Researcher: The target is an MTH865 family protein from Natronomonas.

Target sequence: MTESTSDTEAQLREQFLAAVEDADYPIENEIGVVSALPDGMATRFEAGEFSMSAASIAAHLYTYQEFPYGTPEALVDDLIDGLRAEGLI

Starting minibinder: NVDEEEEDEDEEDLEDAIEIKLFQLLFRIIELLRRLKRARERGDAEAVRVIIAELREVIREAREILREVKENGGDTELLEEIIRSLEFVLRRQ

Backbone model:
Amino acid sequence: MTESTSDTEAQLREQFLAAVEDADYPIENEIGVVSALPDGMATRFEAGEFSMSAASIAAHLYTYQEFPYGTPEALVDDLIDGLRAEGLI
Amino acid sequence: NVDEEEEDEDEEDLEDAIEIKLFQLLFRIIELLRRLKRARERGDAEAVRVIIAELREVIREAREILREVKENGGDTELLEEIIRSLEFVLRRQ
């Protein structure tokens, strides 16, 4: 059902924002993102049926990211857009 | 072997060496992915092939570090996920 996808996206947005809001902006590359994460590339993001580690997300989305990111919102918007484009949400 | 801090510094030196290798590997991965993205955007198939070969070398190096981490009882989950993630990138090429 399409409604569960909407809830999943909202939950992931909140999890991504919480994970990267304390990063040192602007973030220039993927190491800056990973350094902010509580478990680095092993950090797992889970909402509804979605469950992926940061490592898996990075491999799926590296072509969707355009560094540098000046705000957590800009980074998370690209993450969510990339997940949609890949059909993962 | 219980760690009695002043008797044996070799274990700390080995863990530091593994950490340096991981740090260097992460930088190589990031740079290779950026180069791959740019090569694909400009349609440079020869550059893509070269970068894919370098990613295969990174995967081999990651597996070597993984063995060292296992031998020292360390947490292997990050390296295992990095390796799987890079193999996914290669399959899409």
């Amino acid at each position: 059902m399409t409604e569960s996808t909407s809830d999943t996206e909202a939950q992931l947005r909140e999890q991504f924002l919480a994970a990267v809001e304390d990063a040192d902006y602007p973030i220039e590359n993927e190491i800056g993102v990973v350094s902010a994460l509580p478990d680095g590339m092993a950090t797992r993001f889970e909402a509804g049926e979605f469950s992926m580690s940061a490592a898996s997300i990075a491999a799926h989305l590296y072509t969707y990211q355009e560094f540098p990111y000046g705000t957590p919102e800009a980074l998370v918007d690209d993450l969510i857009d990339g997940l949609r484009a890949e059909g993962l949400i | 072997n219980v760690d009695e801090e002043e008797e044996d510094e070799d274990e700390e030196d080995l863990e530091d060496a593994i950490e340096i290798k991981l740090f260097q590997l992460l930088f190589r991965i990031i740079e290779l992915l950026r180069r791959l993205k740019r090569a694909r955007e400009r349609g440079d198939a020869e550059a893509v092939r070269v970068i894919i070969a370098e990613l295969r070398e990174v995967i081999r190096e990651a597996r070597e570090i993984l063995r060292e981490v296992k031998e020292n009882g360390g947490d292997t989950e990050l390296l295992e996920e990095i390796i799987r993630s890079l193999e996914f990138v290669l399959r899409r090429q």

Every structure and outcome discussed here is a model prediction, and none is an experimental measurement.

What happens with E81Q, in the binder's third helix?

Modeller: It ranks lower than the starting design, our baseline. The binder's E81 forms a salt bridge with the target's R44 and a hydrogen bond with S53. Glutamine has similar reach but no charge, and the variant cannot be placed on the target with confidence. The missing attraction to R44 is the likely cause.

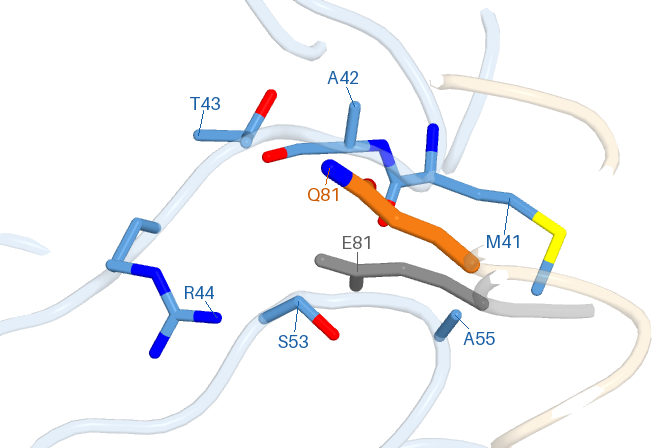
E81Q laid onto the baseline pose near target R44 and S53, with the old side chain gray, the new one orange and target residues blue. Only one of the repeated predictions is pictured each time, with dashes for its possible hydrogen bonds; only those that persist from model to model count as bonds in the text.

Researcher: And V89Y, further along that helix?

Modeller: That comes out behind in the prediction. The binder's V89 rests against A59 and Y62 on a target helix. With tyrosine the pose becomes uncertain, perhaps because a large ring cannot fit where the compact valine sits.

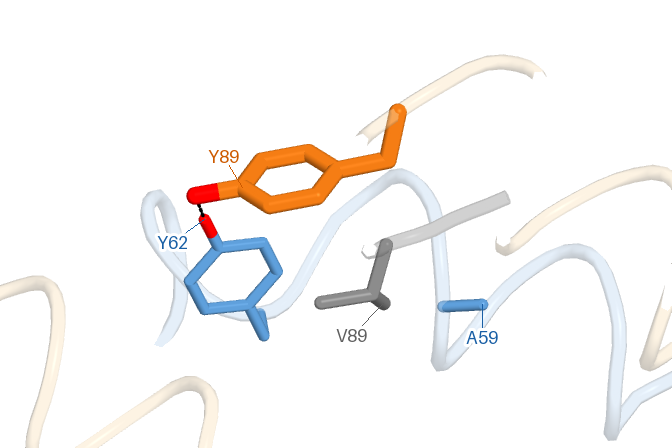
V89Y beside target A59 and Y62.

Researcher: How does R92Y fare?

Modeller: It ranks lower. R92, at the end of the binder's third helix, pairs with the target's E86. A neutral tyrosine cannot make that salt bridge, and no reliable pose emerges to show a replacement contact.

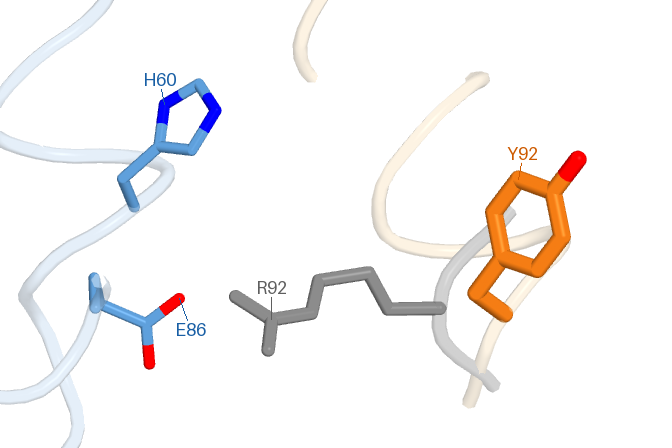
R92Y with target H60 and E86.

Researcher: What about L36Y+R92H, one substitution in the first helix and one in the third?

Modeller: The pair falls behind the baseline. The binder's L36 only grazes the target's Y62, and tyrosine adds bulk there. Histidine at 92 is shorter than arginine and mostly uncharged, so it is probably a poor partner for the target's E86. The docking is uncertain, and the two effects cannot be separated.

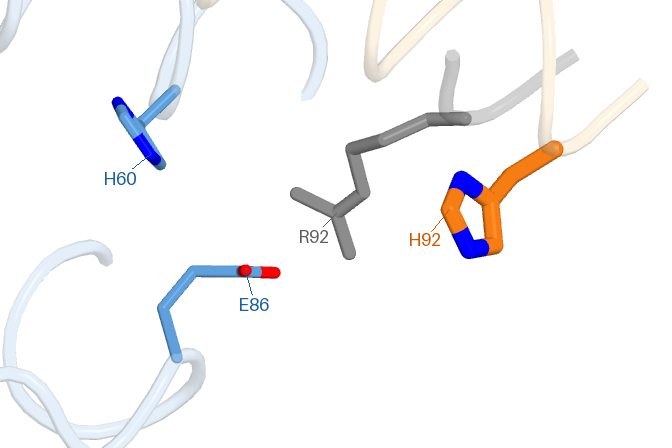
R92H, from L36Y+R92H, with target H60 and E86.

Researcher: What does S85M do?

Modeller: It lowers the ranking. The binder's S85 lies in the middle of the third helix, in light contact with the target's S56 and A59. Methionine yields no dependable pose, so the gap between the helices may be too narrow for a long side chain.

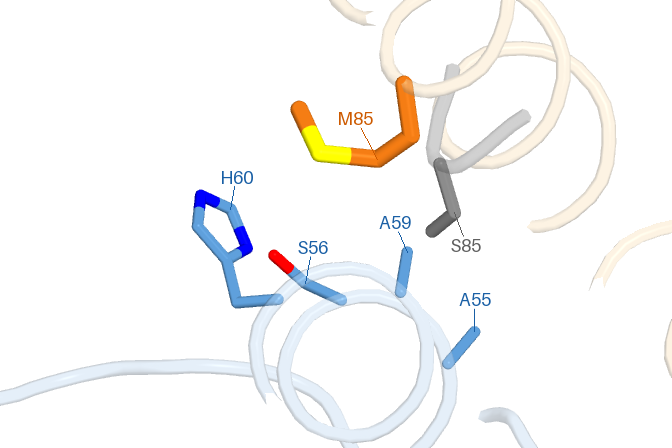
S85M facing target A55, S56, A59 and H60.

Researcher: And F88K, one turn along?

Modeller: The baseline stays ahead in the prediction. The binder's F88 lies against the target's H60. Lysine swaps a broad, nonpolar ring for a flexible, charged chain that presumably covers the histidine less well, and confidence in the pose is lost.

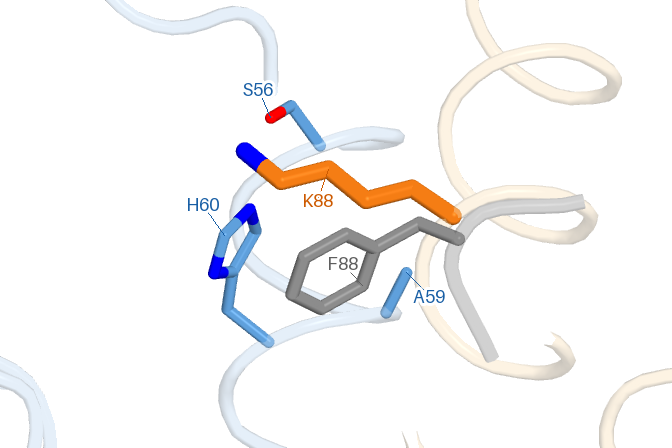
F88K laid onto the baseline pose near target S56, A59 and H60.

Researcher: In the first helix, how does I30H compare?

Modeller: It comes out behind. The binder's I30 leans on the target's E30. Histidine might seem a fair partner for glutamate, but the variant has no well-defined pose. The spot may call for nonpolar contact, which a glutamate's carbon stem can also offer.

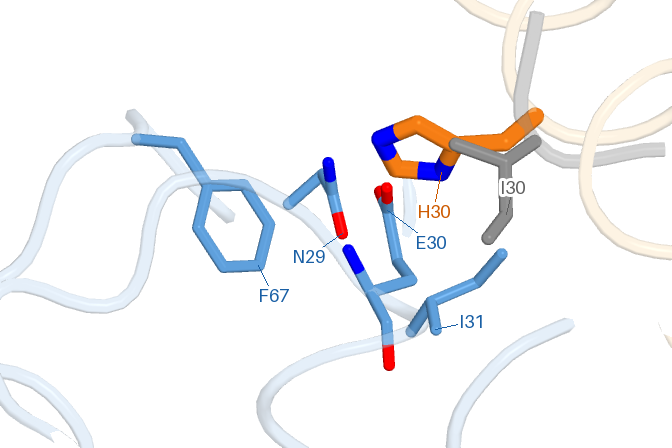
I30H laid onto the baseline pose near target N29, E30, I31 and F67.

Researcher: What happens with R92W?

Modeller: This ranks lower, and its placement is unreliable. Tryptophan offers plenty of surface but no charge for the target's E86. Tyrosine and tryptophan have each fallen short as single substitutions, which suggests that bulk cannot stand in for the arginine's salt bridge.

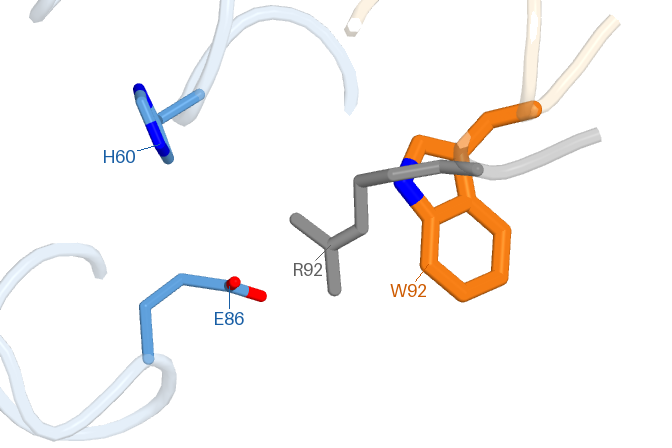
R92W with target H60 and E86.

Researcher: And F27L, in the first helix?

Modeller: It comes out ahead in the prediction and becomes the baseline. The binder's F27 touches the target's I31, whereas leucine makes no lasting contact. The gains lie elsewhere: binder I30 meets target V34, binder L33 meets target A59, and binder S85 settles against target S56. Removing the ring may let both helices sit more snugly.

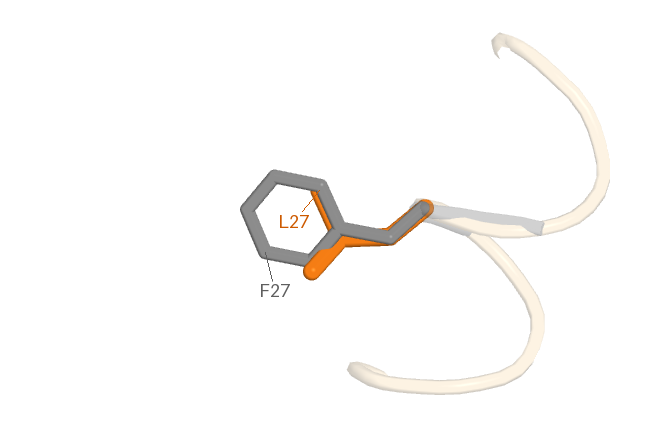
F27L, with the old binder laid onto the new pose and no target residue close enough to draw.

Researcher: What about A17I, earlier in that helix?

Modeller: The ranking is about the same, so the baseline keeps alanine. Neither side chain has a persistent contact with the target, and the extra nonpolar surface apparently has nothing there to meet.

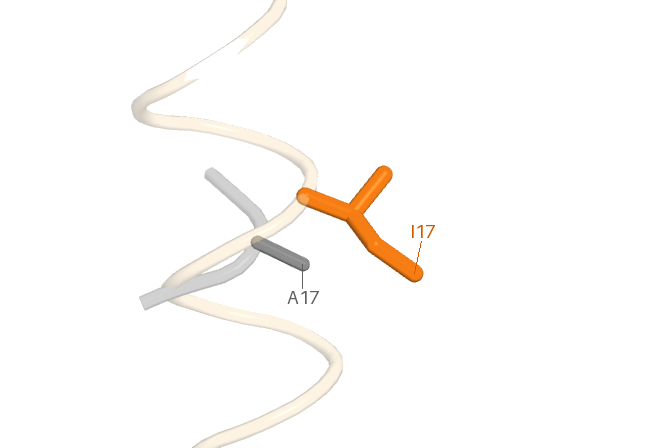
A17I, with no target residue close enough to draw.

Researcher: How does F88H do?

Modeller: It ranks far lower. Histidine keeps a ring at the position facing the target's H60, but a smaller, more polar one, and the pose is no longer trustworthy. Taken with the lysine variant, this suggests that phenylalanine's broad hydrophobic face is what matters.

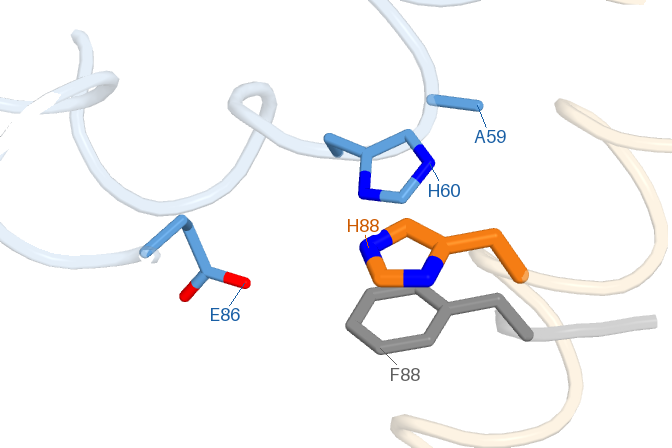
F88H laid onto the baseline pose near target A59, H60 and E86.

Researcher: And R40K, late in the first helix?

Modeller: That ranks higher and is carried forward. Both side chains are positive, and both only brush the target's Y62. The contacts do not explain the gain.

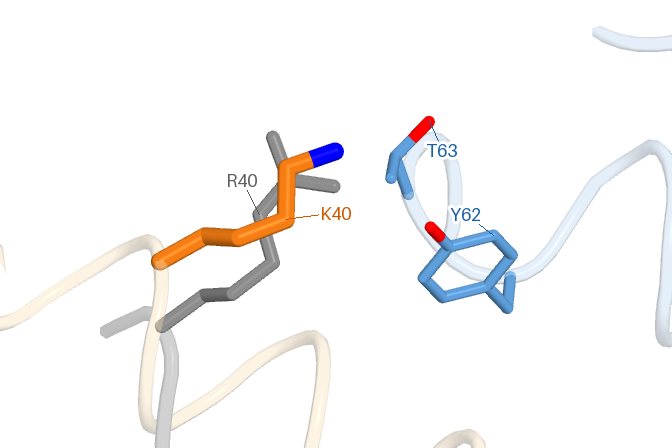
R40K beside target Y62 and T63.

Researcher: What about the opposite exchange a turn earlier, K37R?

Modeller: It comes out far ahead in the prediction, giving a new baseline. The binder's K37 lies against the target's Y62 and hydrogen bonds to the backbone of Q65. Arginine gives up that bond but keeps Y62, adds F67 and forms a salt bridge with the target's E30. Its long side chain and flat, charged tip seem well suited to an acid flanked by aromatic rings. Binder I29 also gains contact with target M41, and binder L33 with target A58.

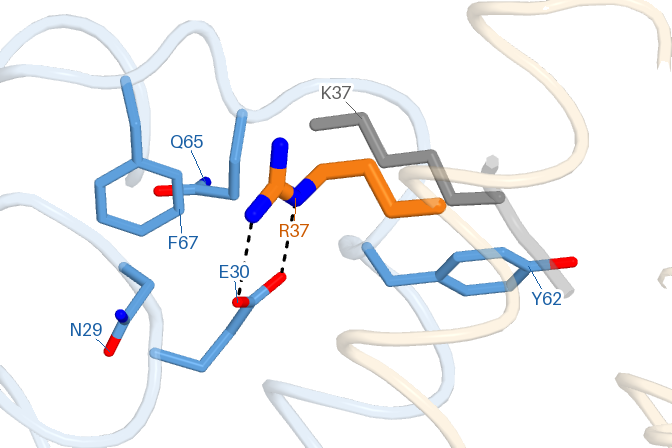
K37R among target N29, E30, Y62, Q65 and F67.

Researcher: What does I82L do in the third helix?

Modeller: It ranks about level, and isoleucine stays. Either residue sits against the target's A55. With leucine, binder E81 gains a hydrogen bond to target S56, while binder I29 loses target M41. The position seems to accept either of these similarly sized, nonpolar shapes.

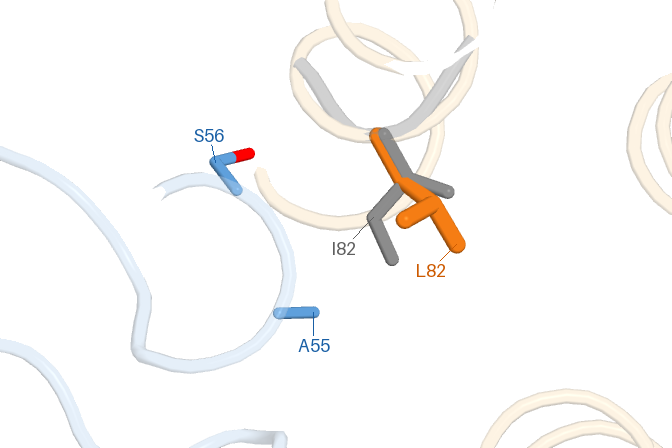
I82L beside target A55 and S56.

Researcher: And R37M?

Modeller: The variant falls far behind. Methionine is long but neutral, and it touches the target's T63 in place of E30, Y62 and F67. The pose shifts, with binder I29 leaving target M41 and binder I30 leaving target I31 and V34. The binder's R34 picks up a salt bridge to the target's E30, but that evidently does not compensate. Arginine at 37 appears to hold the first helix in position for its nonpolar contacts.

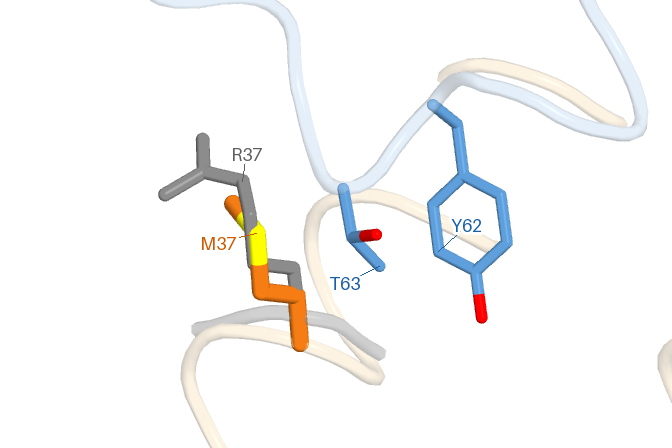
R37M near target Y62 and T63, with the old binder laid onto the new pose.

Researcher: How does I82Y+R92A compare?

Modeller: It ranks far lower, with no convincing placement. Tyrosine may crowd the target's A55, where isoleucine and leucine both fit, and alanine removes the salt bridge to the target's E86. Either could be responsible, since neither appears alone.

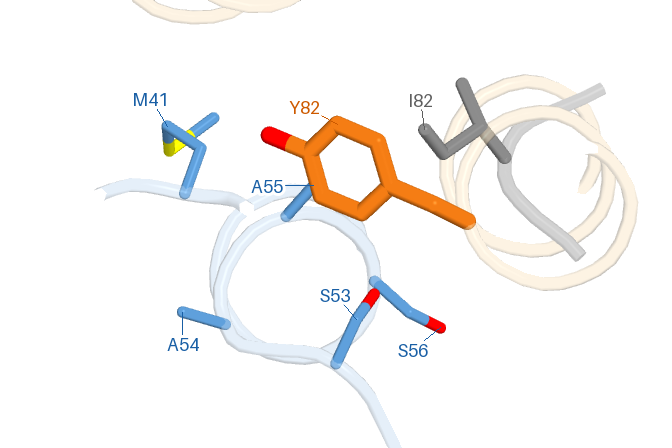
I82Y, from I82Y+R92A, laid onto the baseline pose near target M41, S53, A55 and S56.

Researcher: What happens with E81D?

Modeller: It comes out far behind in the prediction. In the baseline, the binder's E81 bridges to the target's R44, touches M52 and S56, and hydrogen bonds to both the backbone and side chain of S53. Aspartate, one carbon shorter, keeps only a hydrogen bond to S53. Binder I29, L33 and I82 also lose target M41, A59 and A55, respectively. Glutamine keeps the length and aspartate the charge, so the site appears to need both.

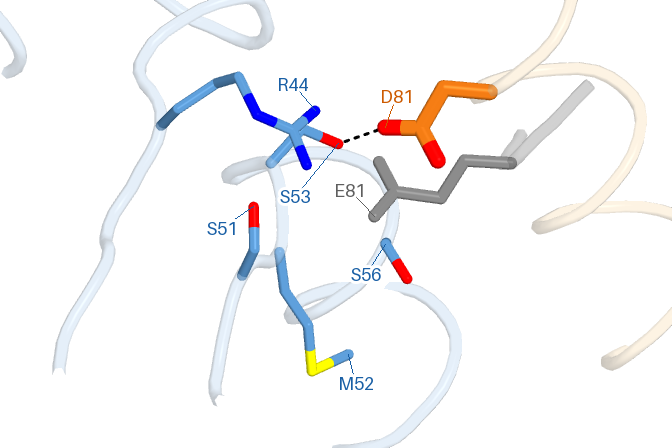
E81D with target R44, S51, M52, S53 and S56.

Researcher: And the same exchange one turn earlier, E77D?

Modeller: The ranking hardly moves, and the baseline retains glutamate. The binder's E77 also forms a salt bridge with the target's R44, which aspartate does not maintain. That bridge seems dispensable, perhaps because E81 already supplies a partner for R44.

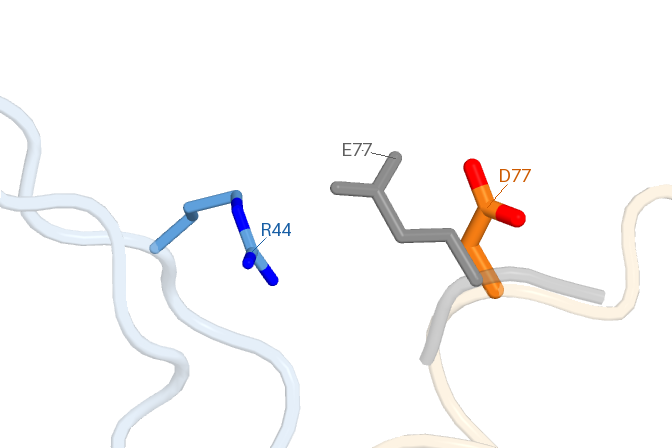
E77D near target R44.

Researcher: What about F23T+R42E, both in the first helix?

Modeller: Together they rank higher and become the baseline. One replaces an aromatic ring with a small polar group, and the other reverses a charge. Neither position holds a contact with the target before or after, so the interface offers no explanation, and neither substitution can be credited alone.

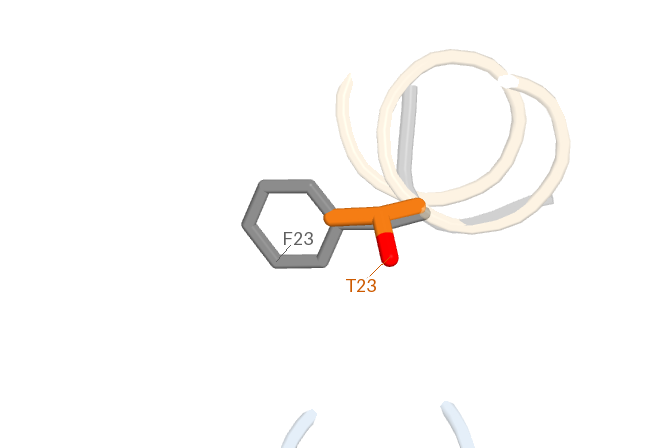
F23T, from F23T+R42E, with no target residue close enough to draw.

Researcher: Which design is best overall?

Modeller: That one, which carries F23T+F27L+K37R+R40K+R42E. It ranks far higher than the starting design, and its interface is predicted with confidence.

Final sequence: NVDEEEEDEDEEDLEDAIEIKLTQLLLRIIELLRRLRRAKEEGDAEAVRVIIAELREVIREAREILREVKENGGDTELLEEIIRSLEFVLRRQ

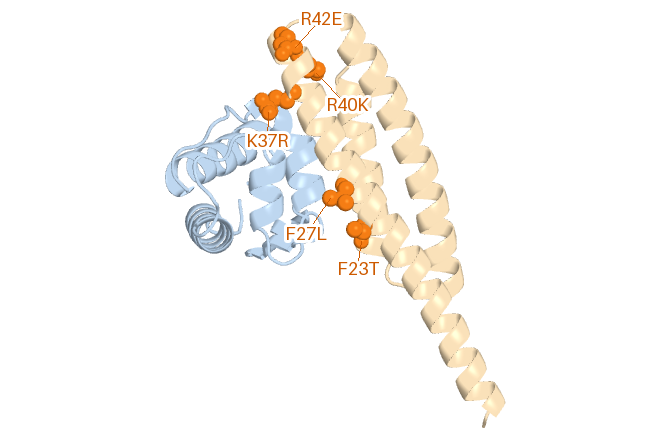
The final complex, with the target pale blue, the binder pale orange and the side chains that differ from the start as orange spheres.

Researcher: So what does this target want from a binder?

Modeller: The predictions favor two helices with nonpolar contacts held between charged anchors. The binder needs arginine at 37 for the target's E30, Y62 and F67, glutamate at 81 for R44 and S53, and arginine at 92 for E86.

In the first helix, binder L26 and I29 cover target M41, binder I30 meets target E30, I31, V34 and M41, and binder L33 lies on target A58, A59 and Y62. Leucine is preferred to phenylalanine at 27, and lysine to arginine at 40, where it hydrogen bonds to the target's Y62 in the final model.

In the third helix, the favored residues are isoleucine or leucine at 82 against the target's A55, a small serine at 85 against S56, phenylalanine at 88 against H60, and a compact valine at 89 against A59 and Y62.

The predictions argue against neutralizing any of the three anchors, shortening E81, adding bulk at 85 or 89, or putting polar side chains at 30 or 88.